# A minibinder against FimE

An exposed tryptophan, set in a helix among arginines and a lysine, marks this site on FimE, a bacterial regulator of type 1 fimbriae. The binder has 94 residues. All structures and changes in binding described here are computed predictions, unconfirmed by measurement.

Target sequence: MRDYLFPDEIERLIATVKKSPRHGIRNNLMILLTYRHGLRISELVDLRLSDIDLQSGRINCRRLKGSLQNIHPLEGDELRLIKRWLRIRSNPSSEYLFISERGTPITRQAAWRIFKEAGEKAKLEINVRPHMLKHSCGYYLADKGCDTRLIQEYLGHKNIQNTVRYTQTNAKRFEGLWR

Starting binder: SLDEKLMKAMNEVLDKLAEEGGPVAKFLDIVDLFASVDPSVPGLDDWEYFLYNATNFYNAAAAGAFGLSEEQIEAVKKLVELLKEKVEELKAAQ

Backbone model:
Amino acid sequence: MRDYLFPDEIERLIATVKKSPRHGIRNNLMILLTYRHGLRISELVDLRLSDIDLQSGRINCRRLKGSLQNIHPLEGDELRLIKRWLRIRSNPSSEYLFISERGTPITRQAAWRIFKEAGEKAKLEINVRPHMLKHSCGYYLADKGCDTRLIQEYLGHKNIQNTVRYTQTNAKRFEGLWR
Amino acid sequence: SLDEKLMKAMNEVLDKLAEEGGPVAKFLDIVDLFASVDPSVPGLDDWEYFLYNATNFYNAAAAGAFGLSEEQIEAVKKLVELLKEKVEELKAAQ
């Protein structure tokens, strides 16, 4: 049973959630950040505004215990989407990035439901579960030619063996990763 | 309750298998996902997915694939047994 998504499935998820009239921007950003930064569901919902530096284009990935903390660059599309979300969200004073329409932080349960429903609405053959987006990140980086050590650092793995699954195709170079 | 036993077994697996190889880390990400939400959140298909992955991981671990200790393998076995009970409970409620 496959535990990750193909790039076209990620694109279909994003296209599907964009059409939501109430939460399209938020849910698009949730999917995009989870995928590009290899986040667990708990890491996603715990993101704070202090973890985002819009001026330098950086995100502090607050990893769970047993993983390494790390800072990733944000691409222009991510920065624009974050800015749009911050303009419209219901509780501008909240320290959390992701907020419900009542102004409270998004729960892990709500995030799981958002991802699952997005996959169902996109008519994907696989039931989408949040950890699949993390694995999709790892497989994407391996397919781009990133070596195992870079992927290990990017995903915050303490043990390189947790990364080997992604690099079985002999990733060689990082040069496309940073543009 | 069964749900309380499941939460305890998941946390024990996370604690005892903190050391990660590639397949070990893949399995632990699934355990962590289920341990991070209330047991009423996943549906029957989600619990079947977990049972399938846990069974495959256990069979490989019991055959020596990951160099796990007997104590570590026993923790995984206990989780698999409880997952079977959870899936059967949910099927009976259908």

At the start, binder Leu33, Phe34, Val37, Val41, Pro42 and Asp46 surround that tryptophan, FimE Trp112. Acidic side chains on the binder's second and third helices pair with FimE Arg40, Lys116 and Arg129. Each round mutates the best design so far and is compared with it.

## 1. D46E

D46E is far inferior to the starting design by the score. Binder Asp46 lies against FimE Trp112 and forms salt bridges with Lys116 and Arg129. Glutamate keeps the charge but leaves no reliable pose, suggesting that its extra methylene spoils a close fit.

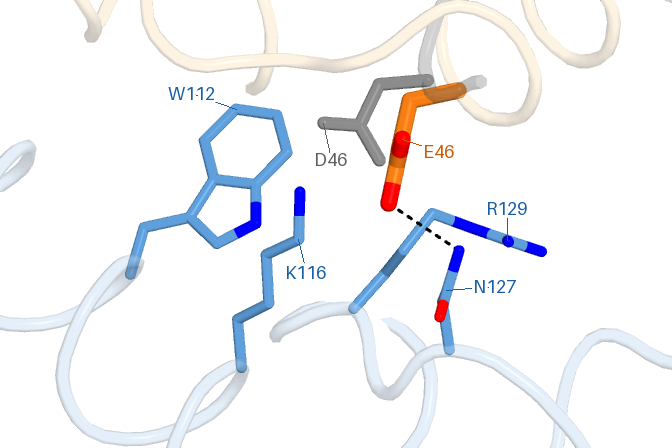
D46E near FimE Trp112, Lys116 and Arg129, with the old side chain gray, the new one orange and target residues blue. Here and below, any dashes link polar atoms that lie close in one sampled model; only those that persist from model to model count as bonds in the text.

## 2. D45N

By the score, D45N is inferior. Binder Asp45, on helix 3, pairs with FimE Lys116 and Arg129 and hydrogen-bonds to Asn127. Asparagine has a similar shape without the charge, but the complex is too uncertain to show whether that difference is the cause.

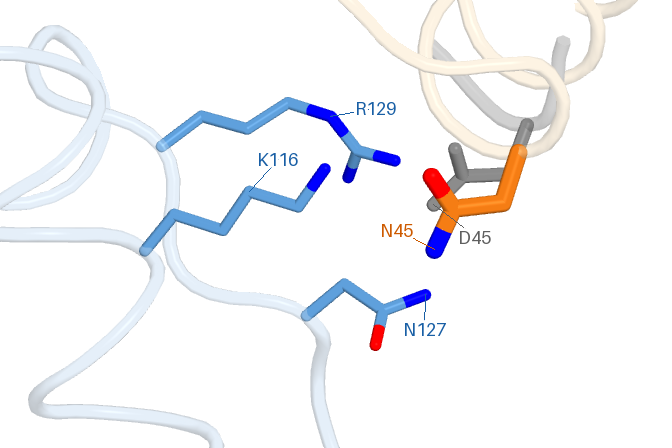
D45N near FimE Lys116, Asn127 and Arg129.

## 3. A25Q

A25Q is superior by the score and becomes the best design so far. On binder helix 2, Ala25 touches FimE Asn162, whereas glutamine rests against His157. Its longer reach may suit this polar loop, even though binder Asp45 loses its salt bridge to Lys116.

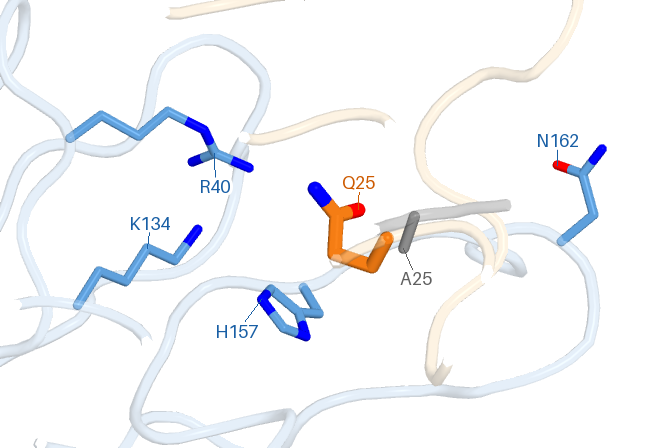
A25Q near FimE His157 and Asn162.

## 4. Q25N + K26I

Q25N + K26I is far inferior by the score. Binder Gln25 meets FimE His157, while Lys26 now lies against His135 and hydrogen-bonds to Tyr139. Asparagine is shorter, and isoleucine has no side-chain donor. The variant cannot be placed confidently, and either mutation could be responsible.

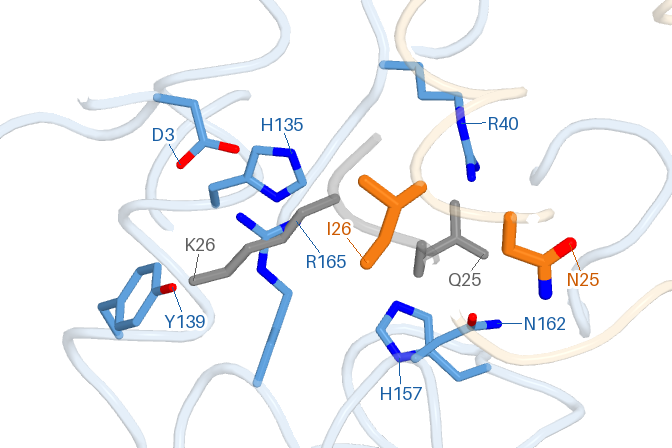
Q25N + K26I near FimE His135, Tyr139 and His157.

## 5. L33M

L33M also proves far inferior by the score. Binder Leu33, on helix 2, nestles among FimE Ile41, Trp112, Pro130 and His131. Methionine gives no dependable pose, perhaps because its longer chain fits this space poorly.

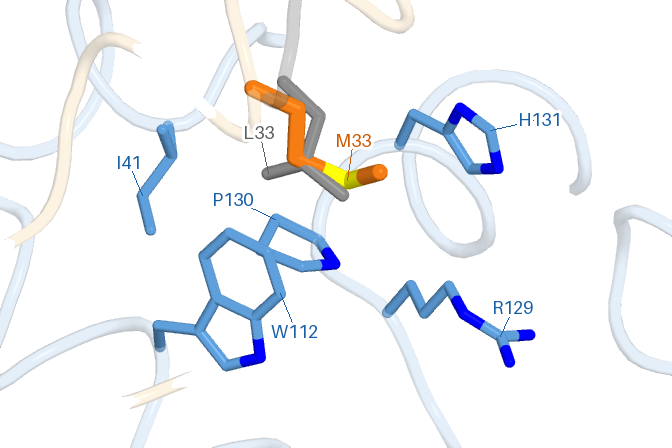
L33M near FimE Ile41, Trp112, Pro130 and His131.

## 6. K26P + L33D

By the score, K26P + L33D is far inferior. It replaces the binder lysine that bonds to FimE Tyr139 and puts a charge beside Trp112, and the resulting arrangement is uncertain. Proline could distort helix 2, but this round cannot separate the two mutations.

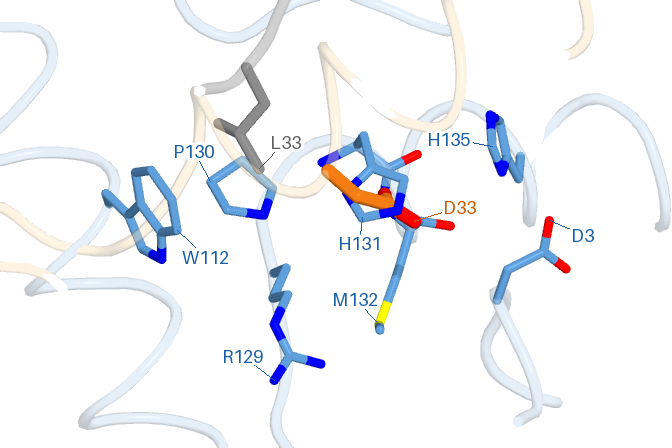
L33D laid onto the earlier design's pose, near FimE Trp112, Pro130 and His131.

## 7. S36Q

S36Q comes out far inferior by the score. Glutamine keeps binder Ser36's backbone hydrogen bond to FimE Arg108, touches Ile41 and adds hydrogen bonds to Ser42. Elsewhere, salt bridges rearrange, some newly forming, and binder Lys26 loses His135 and Tyr139. The larger side chain may shift the binder, so that local gains come at a cost further along the helix.

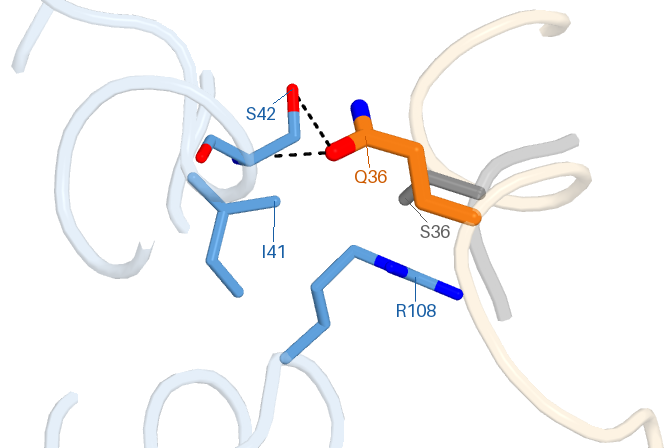
S36Q near FimE Ile41, Ser42 and Arg108.

## 8. D45T

D45T is far inferior by the score. Binder Asp45 here bonds to FimE Asn127 and pairs with Arg129. Threonine is neutral and branches close to the backbone, but with no trustworthy pose, the cause stays unresolved.

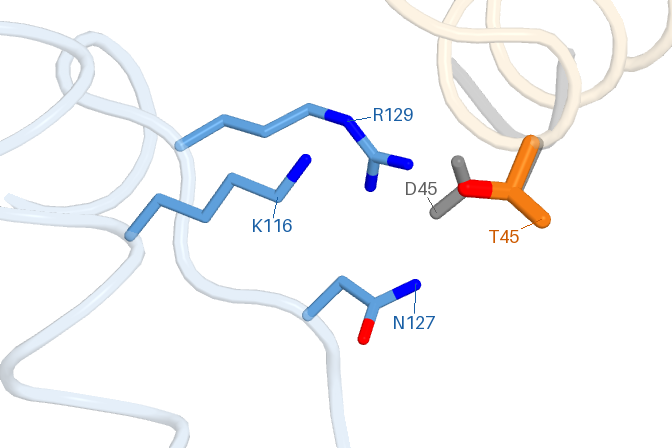
D45T near FimE Lys116, Asn127 and Arg129.

## 9. D38N

The score places D38N as far inferior. Asp38, in a binder loop, only grazes FimE Gln109, and asparagine makes fuller contact with it. The contacts do not explain the result, though losing a negative charge near a basic surface might matter.

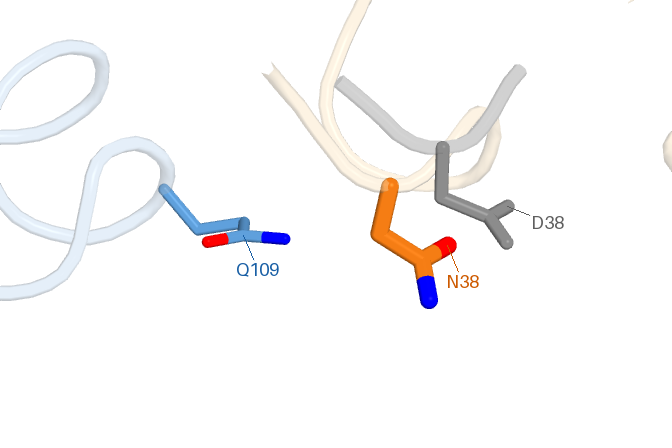
D38N near FimE Gln109.

## 10. L33D + N53H

L33D + N53H is far superior by the score and becomes the best design so far, retaining Gln25. Binder Asp33 gives up leucine's contact with FimE Ile41, stays against Trp112 and Pro130, and hydrogen-bonds to both the backbone and side chain of His131. On binder helix 3, Asn53 has no lasting partner, whereas His53 bonds to the backbone of FimE Met1.

Elsewhere, binder Asp32 takes over from Asp29 in pairing with FimE Arg40, Lys26 gains a backbone hydrogen bond to His135, and Tyr49 reaches Asp3. The new polar bonds plausibly improve the fit, but neither mutation can be credited alone. Since L33D also appears in round 6, its accompanying mutation evidently matters.

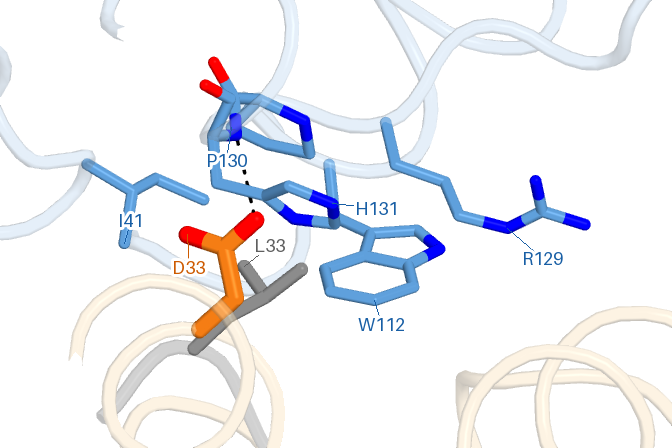
L33D near FimE Ile41, Trp112, Pro130 and His131.

## 11. P23A + F66Y

P23A + F66Y is about level with the best design so far by the score and is not kept. Binder positions 23, in helix 2, and 66, in a loop, have no persistent target contact before or after. Binder Asp45 gains a backbone hydrogen bond to FimE Arg129, without evident benefit.

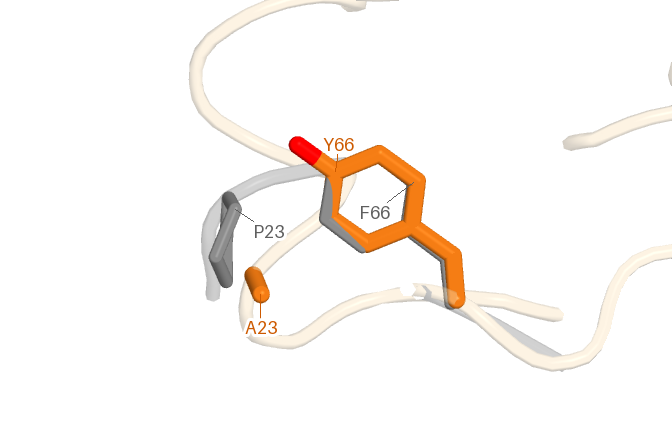
P23A + F66Y, with no target residue close enough to be drawn.

## 12. I30V + Y52W

I30V + Y52W leaves the score essentially unchanged and is not carried forward. Binder position 30 still touches FimE His131, and position 52 still touches Met1. Binder Asp29 regains Arg40, and His53 settles against Met1 and Asp3. Both mutations preserve the side chain's character, which may explain the tolerance.

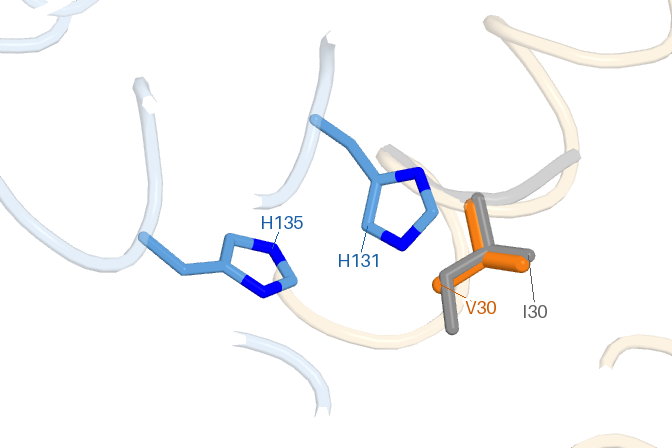
I30V near FimE His131 and His135.

## 13. D32E + H53N

By the score, D32E + H53N is far inferior. Binder Glu32 keeps aspartate's salt bridge to FimE Arg40 and also lies against it. Restoring Asn53 removes the bond to Met1, and binder Tyr49 loses Asp3. This suggests that holding FimE's N-terminus matters, although the longer acid could also be at fault.

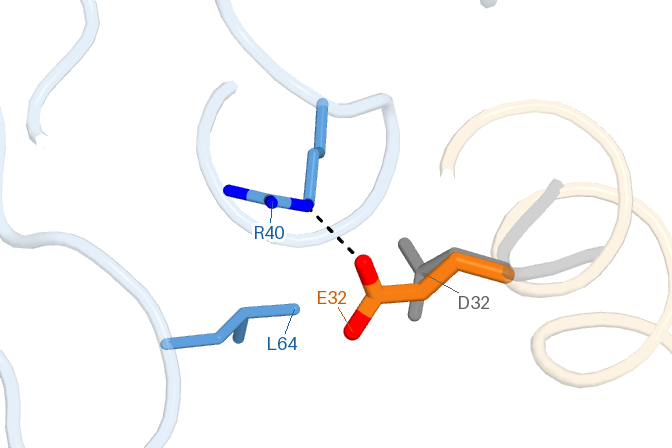
D32E near FimE Arg40 and Leu64.

## 14. D29Q

D29Q is far inferior by the score. Binder Asp29, on helix 2, touches FimE Lys134 and His135, forming a salt bridge with the former and a hydrogen bond with the latter. Glutamine keeps the hydrogen bond and still touches Lys134, but loses the salt bridge and the packing against His135. A short, charged side chain probably suits this spot better.

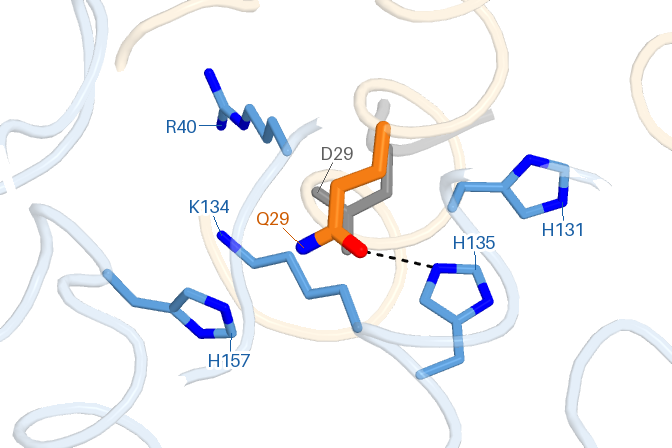
D29Q near FimE Arg40, Lys134 and His135.

## 15. K26Q + D45P

K26Q + D45P is roughly equal by the score, so the best design so far stands. Binder Gln26 retains only the packing against FimE His135, losing lysine's bonds to Asp3, His135 and Tyr139. Pro45 merely brushes Asn127 and Arg129, giving up aspartate's salt bridges and hydrogen bond, and binder Asp46 loses Lys116.

The contacts do not explain why so many losses cost so little. Proline might steady the start of helix 3. In any case, charge at position 45 is not indispensable in this background, despite rounds 2 and 8.

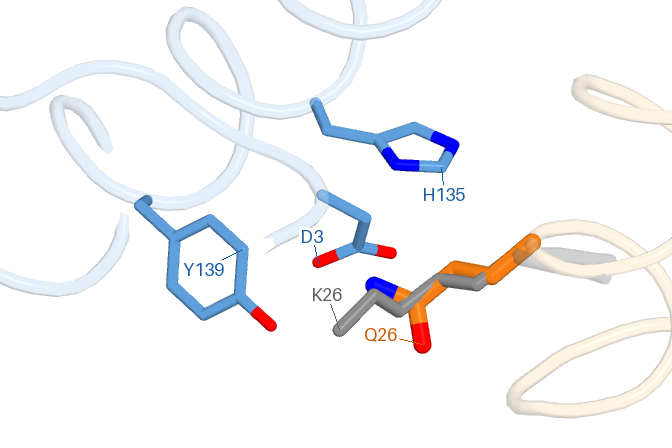
K26Q near FimE Asp3, His135 and Tyr139.

## The resulting design

The overall best is the round 10 design, carrying A25Q + L33D + N53H. It is far superior to the start by the score, and its interface is predicted with confidence.

Final binder: SLDEKLMKAMNEVLDKLAEEGGPVQKFLDIVDDFASVDPSVPGLDDWEYFLYHATNFYNAAAAGAFGLSEEQIEAVKKLVELLKEKVEELKAAQ

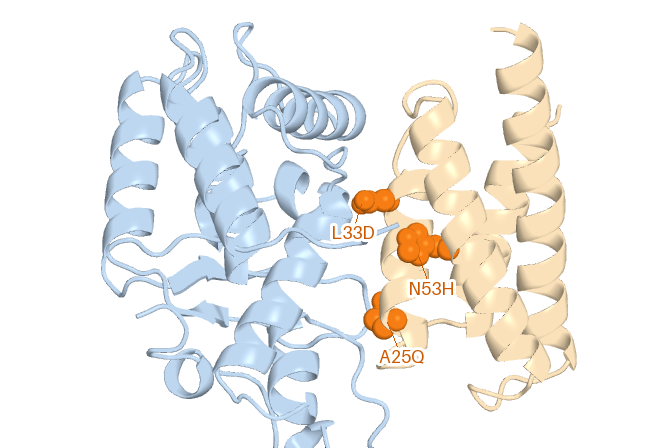
The final complex, with FimE pale blue, the binder pale orange and side chains that differ from the start as orange spheres.

## What the predictions favor

The modelled interface centres on FimE Trp112 and His131. Binder Phe34, Val37, Val41 and Pro42 give the tryptophan nonpolar cover, and Tyr49 packs against and bonds to the histidine, although none of these is varied here.

The predictions favor short acids around this core: binder Asp29 facing FimE Lys134, Asp46 facing Lys116 and Arg129, and, less certainly, Asp32 facing Arg40. They also favor Asp33, bonding to His131, together with His53, reaching Met1. At position 25, glutamine against FimE His157 is preferred to alanine.

Binder positions 23, 30, 52 and 66 accept the paired mutations tried, as do 26 and 45 with glutamine and proline together. The predictions argue against lengthening Ser36 or Asp46, methionine at 33, amides at 29 or 38, and asparagine or threonine at 45. Extra contacts alone do not reliably improve predicted binding.